# Nanobody mutations against a Tepidibacter DUF2922 protein

The target is a DUF2922 domain-containing protein from Tepidibacter.

Target sequence: MEKRLDMKFVKSDGKKVTVKVHSLKDDVDDSAIDALMDYIVSKNLFKFSGESIVKKESAEIVTTQTENVHIN

Starting nanobody, numbered sequentially along the chain: QVQLQESGGGLVQAGGSLRLSCVASGRTSSSSIMVWFRQAPGKERKFVAAIIGESPMIAESVKGRFTISRDNAKNTVHLQMNSLKPEDTAVYYCHSYDSKTGDSYWGKGTQVTVSS

A model of the two together, with the target as the first chain:
């Protein structure tokens, strides 16, 4: 089972951006995600066409599951 | 006061592997966020991977090729880079953030060069 974290932010121009991260452990909790998002906003280390991330908006965990089908 | 030192960079052919290390000295926290960034000449610094506690988080652009791990006994974070491509050529920086204090620290960077 594969998990992706989609973190949505608001940029300084009011437009939205999604930062995606992979390889999450099954037991990662909301406080760790919130801390990462706070880090991204507070340190202003991500730039998108010269715009800064200024605000957290939302986060989602997307889970992908692959099931094998037996064939002969 | 924390000091970060990256190592493990170098010249490698495409398809090869490198293992970067970031060693922290001074006051350390196992709960701190440790992040790898990279910056190619003339380009913006880009996120590569993070580890929060024991939870790895990998950028989509390097998914399936890079992994991040932490050795708390040695205050070291590793970035294992496999299936390297010329576009991975950059200076790789380690960054530390303590969510309790707001303190952050940068390493000096280590050069990774991938030749075709």

All structures and binding outcomes here are computer predictions, not measurements.

## The margins of CDR2 and CDR3

Round 1. Consider the nanobody mutation p.Glu54Gly. Does it raise, lower, or preserve predicted binding?

Result: It lowers it, so the starting sequence remains the working design. Glu54 in CDR2 only grazes target Lys25, as does glycine, but binder Met57 loses contact with target Leu24. Removing a negative charge near lysine, or loosening the loop, may account for the cost.

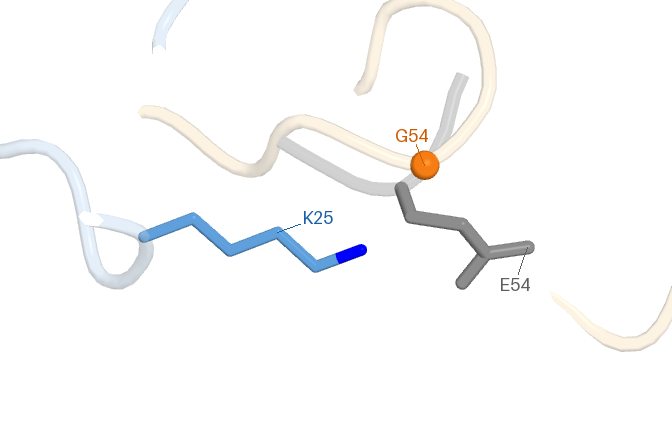
The p.Glu54Gly mutation near target Lys25, with the old side chain gray, the new one orange and target residues blue. Each close-up shows one of several predicted models, with close polar atoms joined by dashes; the text counts only contacts that most of the models share.

Round 2. Does p.Ser104Phe strengthen or weaken the modelled complex?

Result: It weakens it greatly and is discarded. Ser104 in CDR3 lightly brushes target Lys43, and the variant has no reliable placement on the target. A bulky ring may not fit this polar margin.

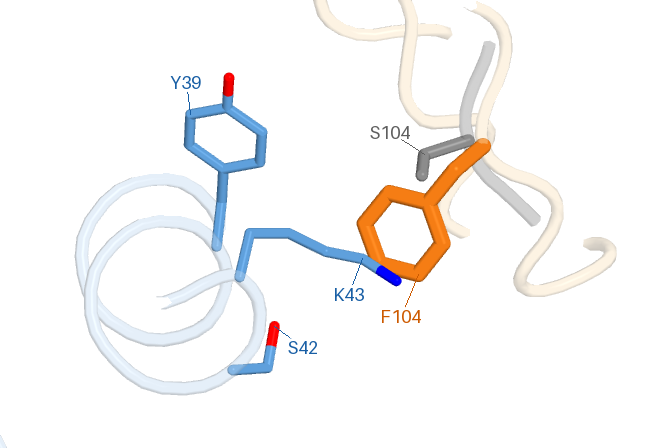
The p.Ser104Phe variant laid onto the earlier design's pose, with target Tyr39, Ser42 and Lys43.

Round 3. Would p.Ser104Gly disrupt predicted binding?

Result: No, binding looks undisturbed, and the working design stays. Glycine makes no consistent target contact, while binder His95 picks up target Lys43. Smallness seems to matter more here than the serine hydroxyl.

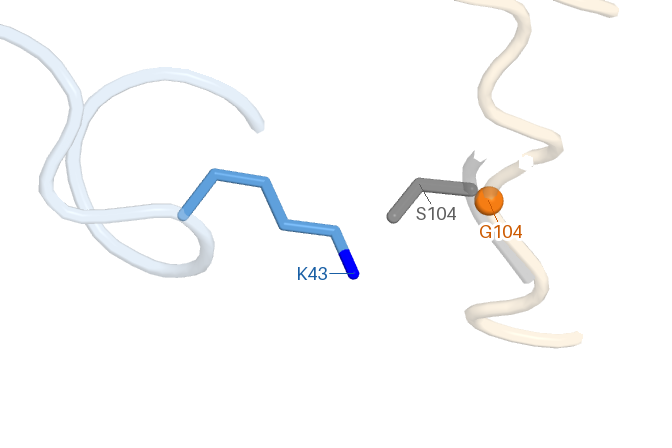
The p.Ser104Gly mutation beside target Lys43.

## The CDR2 backbone and the helix facing CDR3

Round 4. Consider p.Ile58Leu. Does it raise, lower, or preserve predicted binding?

Result: It lowers it sharply and is dropped. Ile58 in CDR2 forms a backbone-to-backbone hydrogen bond with target His22 and rests against target Ser23. The leucine variant cannot be positioned reliably, and the contacts do not explain so large a loss from so similar a residue.

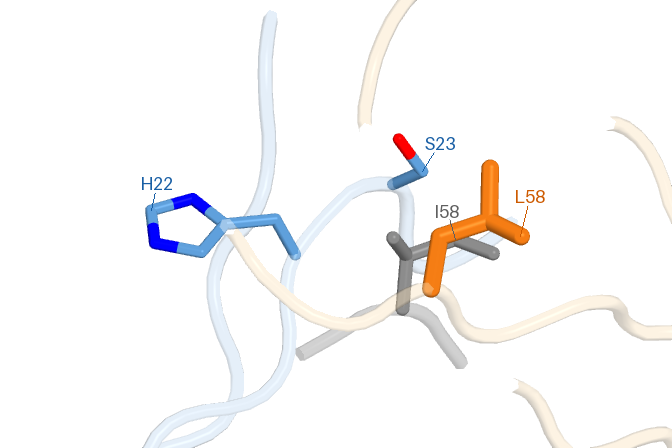
The p.Ile58Leu mutation beside target His22 and Ser23.

Round 5. Does p.Tyr97Arg strengthen or weaken the modelled complex?

Result: It weakens it, so tyrosine stays. Tyr97 in CDR3 lies against Tyr39 and Lys43 on a target helix, whereas the arginine variant has no dependable binding mode. Losing the aromatic surface and bringing positive charge near lysine could both hurt.

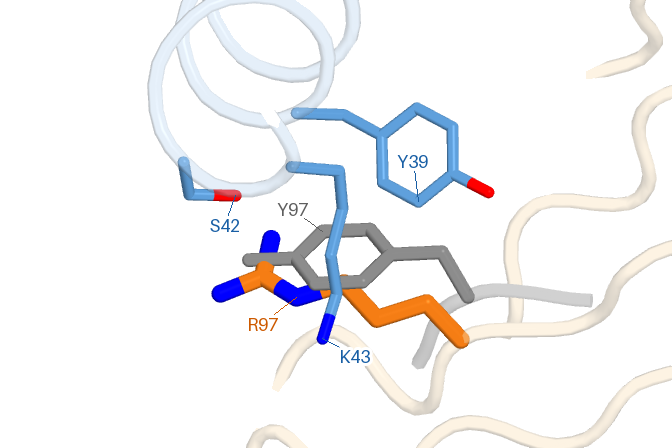
The p.Tyr97Arg mutation with target Tyr39, Ser42 and Lys43.

Round 6. Would p.Ser55Ile disrupt predicted binding?

Result: Yes, binding is disrupted, and serine stays. Ser55 in CDR2 skims target Lys25 and Val28; with isoleucine, the arrangement of the complex is uncertain. Branching next to the backbone may suit this loop poorly.

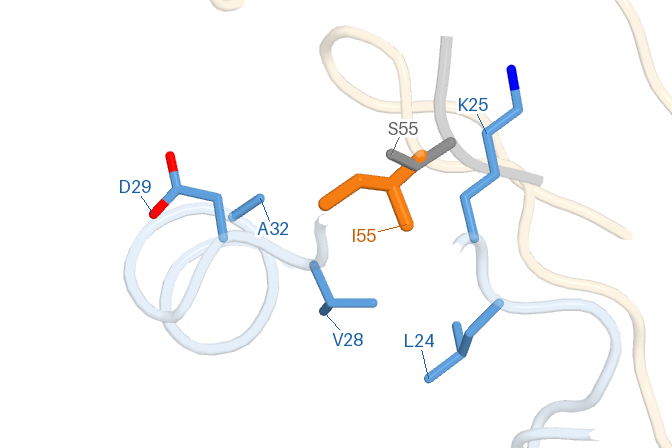
The p.Ser55Ile mutation with target Leu24, Lys25, Val28, Asp29 and Ala32.

Round 7. Consider p.Ile58Val + p.Ser104Pro. Does the pair raise, lower, or preserve predicted binding?

Result: It lowers it greatly and is discarded. No trustworthy structure shows whether the bond from position 58 to target His22, or the light touch of position 104 on target Lys43, survives. Proline may distort CDR3, but the two effects cannot be separated.

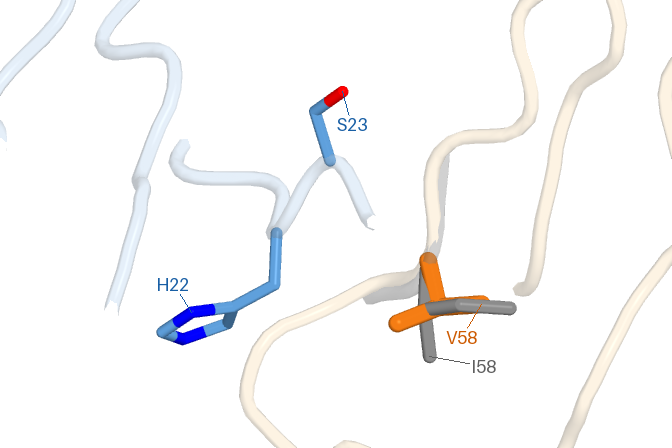
The p.Ile58Val mutation beside target His22 and Ser23.

Round 8. Does p.Ser99Arg strengthen or weaken the modelled complex?

Result: It strengthens it, giving a new working design. Ser99 in CDR3 has no stable partner, but arginine forms salt bridges with target Asp34 and Asp38 and lies against target Ala35. Its length and positive charge appear to suit this acidic stretch of helix. Elsewhere, binder Met57 trades target Leu24 for Ser23, binder Ile58 reaches Leu24, and binder His95 gains target Lys43.

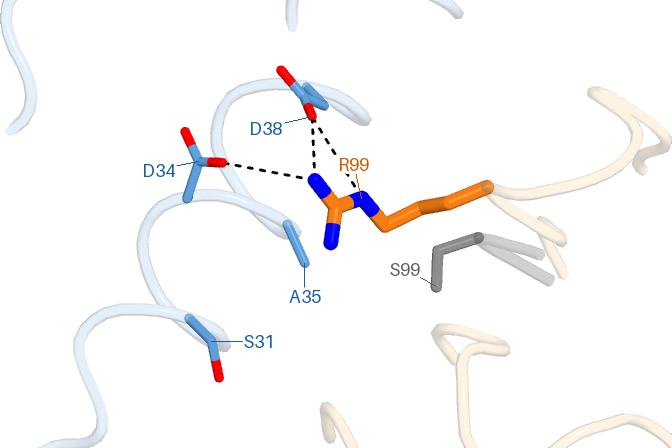
The p.Ser99Arg mutation with target Ser31, Asp34, Ala35 and Asp38.

## CDR2 along the target's strand and loop

Round 9. Would p.Ile58Gly disrupt predicted binding?

Result: No, binding looks about the same, and isoleucine stays. Glycine gives up the contact with target Leu24 but keeps the backbone bond to target His22. Binder Pro56 gains a backbone bond to Leu24, while binder Met57 loses target Ser23 and Leu36. In this design, position 58 seems to contribute mainly through its backbone.

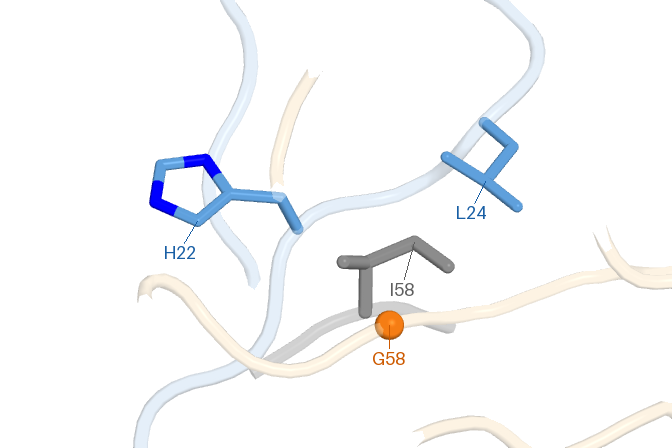
The p.Ile58Gly mutation with target His22 and Leu24.

Round 10. Consider p.Ser55Pro + p.Ile58Tyr. Does the pair raise, lower, or preserve predicted binding?

Result: It lowers it severely and is dropped. In the working design, Ser55 grazes target Lys25, Asp29 and Ala32, and Ile58 bonds to target His22. The variant has no credible placement. Consecutive prolines at binder positions 55 and 56 could constrain CDR2, though neither mutation is isolated here.

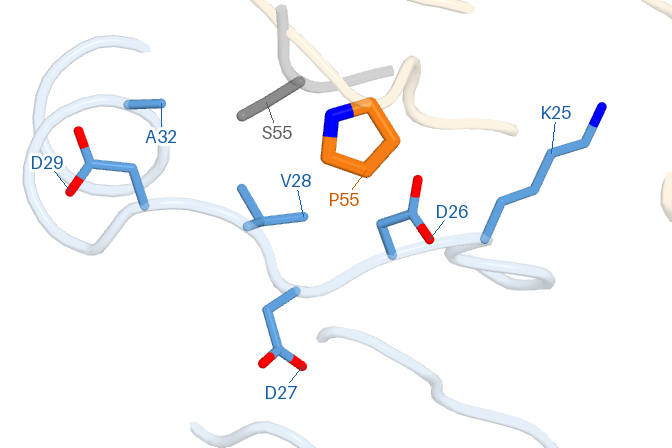
The p.Ser55Pro mutation with target Lys25, Asp26, Asp27, Val28, Asp29 and Ala32.

Round 11. Does p.Ile52Val + p.Ser55Phe strengthen or weaken the modelled complex?

Result: It strengthens it, and both mutations join Arg99 in the working design. Where serine barely reaches the target, Phe55 nestles against its Leu5, Ser23, Lys25, Val28, Asp29 and Ala32. The shorter Val52, also in CDR2, keeps target Ala32 but releases Leu36. Binder Met57 exchanges target Ser23 for Ala32 and Ile33, and binder Ile58 leaves target Leu24. A flat ring plausibly fills this partly hydrophobic site well, but the credit belongs to the pair.

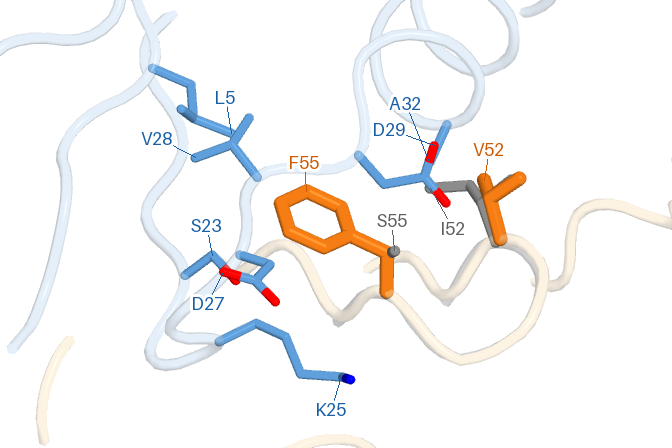
The p.Ile52Val + p.Ser55Phe mutations with target Leu5, Ser23, Lys25, Asp27, Val28, Asp29 and Ala32.

Round 12. Would p.Ile58Tyr disrupt predicted binding?

Result: No, binding looks undisturbed, and the working design is unchanged. Tyrosine keeps the backbone bond to target His22, and its ring adds no contact. Binder Tyr97 gains packing against target Ser42, while binder Met57 loses target Ile33. This tolerance casts suspicion on proline in round 10, although the surrounding sequence now differs.

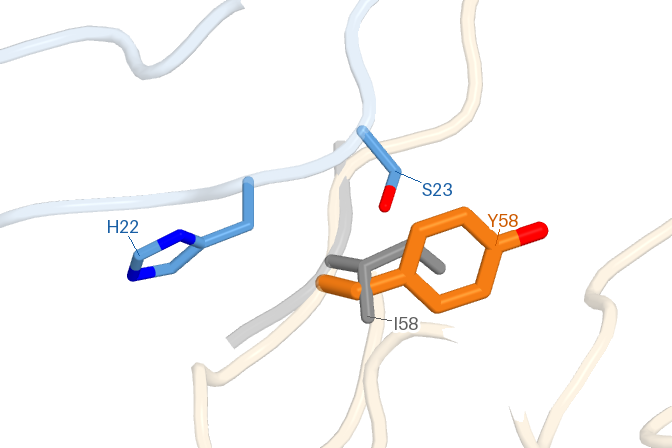
The p.Ile58Tyr mutation beside target His22 and Ser23.

## Side chains facing the target helix

Round 13. Consider p.Ile58Tyr + p.Tyr97Trp. Does the pair raise, lower, or preserve predicted binding?

Result: It preserves it, and neither mutation is adopted. Position 58 again holds its backbone bond to target His22. Trp97 covers target Asp38 and Ser42 as well as Tyr39 and Lys43, but loses tyrosine's hydrogen bond to Ser42. Binder Arg99 also comes near the like-charged target Lys56. These costs may cancel the broader packing.

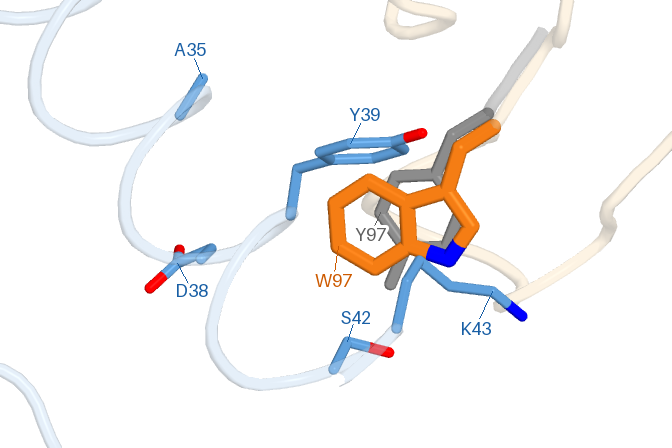
The p.Tyr97Trp mutation with target Ala35, Asp38, Tyr39, Ser42 and Lys43.

Round 14. Does p.Val35Ile + p.Ala50Ile strengthen or weaken the modelled complex?

Result: It weakens it and is discarded. Position 35 in CDR1 still touches target Tyr39, and position 50 in CDR2 still touches target Leu36, but their neighbours rearrange. Binder Ile33 moves from target Ala35 to Tyr39, binder Phe37 loses Tyr39, and binder Met57 loses target Ala32. New contacts from binder Phe47 to target Val19 and binder Pro56 to target Leu24 do not compensate. Together, the larger side chains may crowd a snug surface.

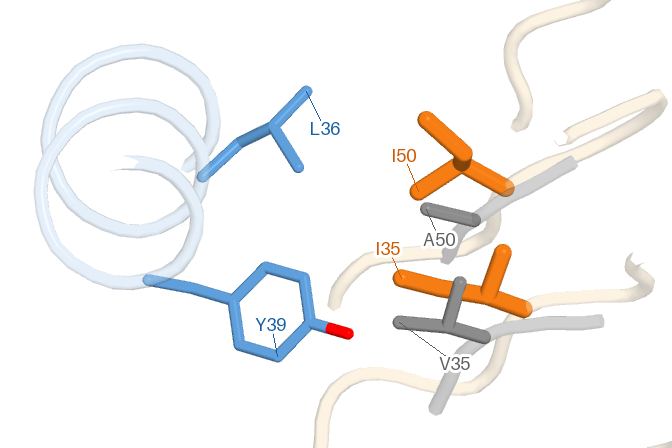
The p.Val35Ile + p.Ala50Ile mutations with target Leu36 and Tyr39.

## The CDR2 turn and the CDR1 face

Round 15. Would p.Glu54Tyr + p.Pro56Ala disrupt predicted binding?

Result: Yes, binding is heavily disrupted, and the pair is dropped. Glu54 grazes target Lys25, while Pro56 leans on that lysine and hydrogen-bonds through its backbone to target Ser23. The variant lacks a reliable binding mode, and either mutation could be responsible.

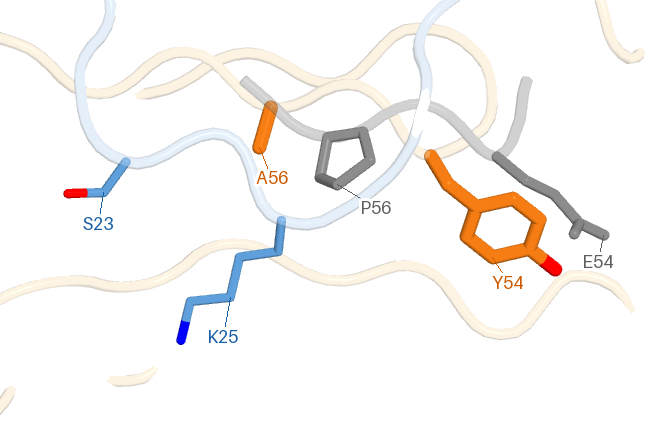
The p.Glu54Tyr + p.Pro56Ala mutations with target Ser23 and Lys25.

Round 16. Consider p.Pro56Ala alone. Does it raise, lower, or preserve predicted binding?

Result: It lowers it greatly, so proline stays. Again the complex is too uncertain to show whether the contacts with target Ser23 and Lys25 persist. This mutation is enough to account for round 15, perhaps because proline's ring holds CDR2 in shape.

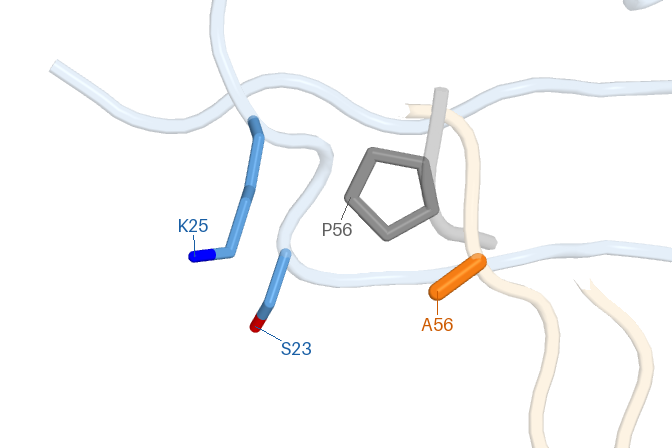
The p.Pro56Ala mutation with target Ser23 and Lys25.

Round 17. Does p.Pro56Asp + p.Ala59Leu strengthen or weaken the modelled complex?

Result: It weakens it greatly and is discarded. Asp56 keeps the bond to target Ser23 and packs against and hydrogen-bonds to target Leu24, but leaves Lys25. Leu59 in CDR2 skims target Val21 as well as Lys20, which alanine already brushes. Binder Tyr97 loses its hydrogen bond to target Ser42, while binder Ile33, Val52 and Glu60 gain target Tyr39, Leu36 and Arg4, respectively. These contacts hardly explain the loss; removing proline may, though that change is not isolated.

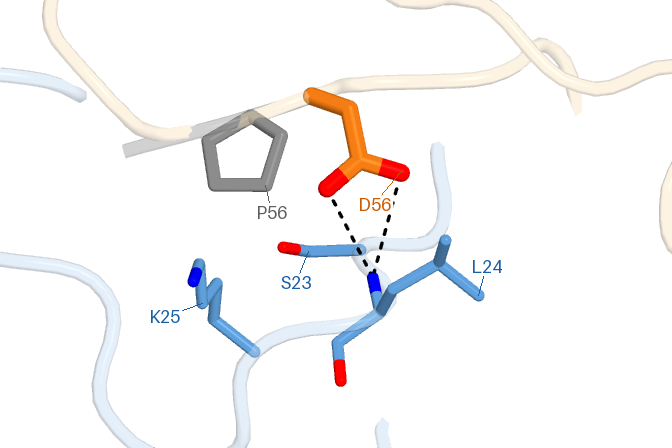
The p.Pro56Asp mutation with target Ser23, Leu24 and Lys25.

Round 18. Would p.Ile58Leu disrupt predicted binding in the current working design?

Result: No, binding looks undisturbed, and isoleucine stays. Leucine keeps the backbone bond to target His22 and touches target Ser23. The same mutation is very costly in round 4, so the mutations adopted since may make the interface more forgiving.

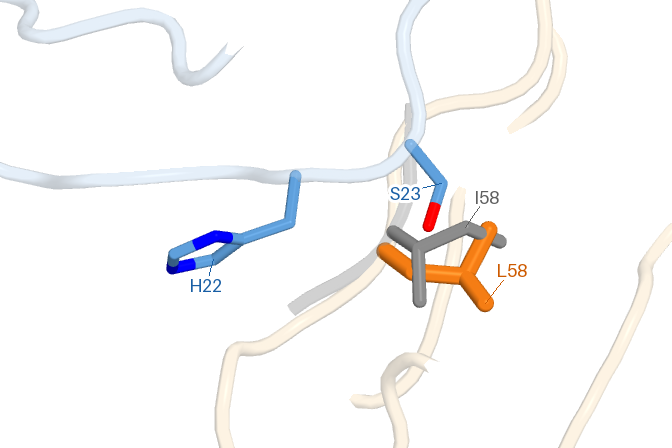
The p.Ile58Leu mutation beside target His22 and Ser23.

Round 19. Consider p.Val35Tyr. Does it raise, lower, or preserve predicted binding?

Result: It lowers it sharply, so valine stays. Val35 sits against target Tyr39, and the variant cannot be placed with confidence. Consistent with round 14, there seems to be little spare room here.

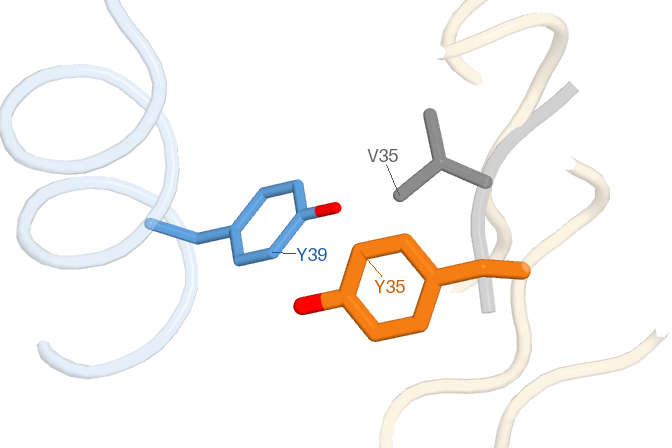
The p.Val35Tyr mutation beside target Tyr39.

## What the target wants from a binder

The best design carries p.Ile52Val + p.Ser55Phe + p.Ser99Arg. Its predicted binding is far better than that of the starting nanobody, and its modelled interface is moderately confident.

Final sequence: QVQLQESGGGLVQAGGSLRLSCVASGRTSSSSIMVWFRQAPGKERKFVAAIVGEFPMIAESVKGRFTISRDNAKNTVHLQMNSLKPEDTAVYYCHSYDRKTGDSYWGKGTQVTVSS

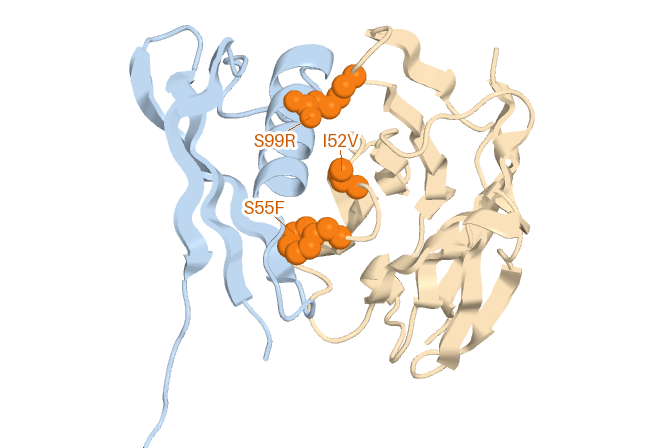
The whole final complex, with the target pale blue, the binder pale orange and side chains that differ from the start as orange spheres.

Along the target helix, the predictions favor arginine at binder position 99, which retains its salt bridge to target Asp38, and an aromatic residue at 97 against target Tyr39 and Lys43. Compact binder residues at 35 and 50 suit target Tyr39 and Leu36, and a small residue suits 104. Binder His95 hydrogen-bonds to Tyr39, while framework Phe37, Phe47 and Trp106 add hydrophobic packing, although these residues are never varied.

In CDR2, the predictions favor Phe55 together with Val52, filling the site around target Val28 and Ala32 beside binder Met57. They also favor keeping binder Glu54 and Pro56 near target Lys25. Position 58 supplies a backbone bond to target His22 and accepts several side chains in the improved designs, none with an advantage over isoleucine.

The predictions argue against replacing binder Pro56, adding bulk at 35 or 104, and placing glycine at 54, isoleucine at 55 or arginine at 97. New prolines at 55 and 104 are also suspect, although each appears only alongside another mutation.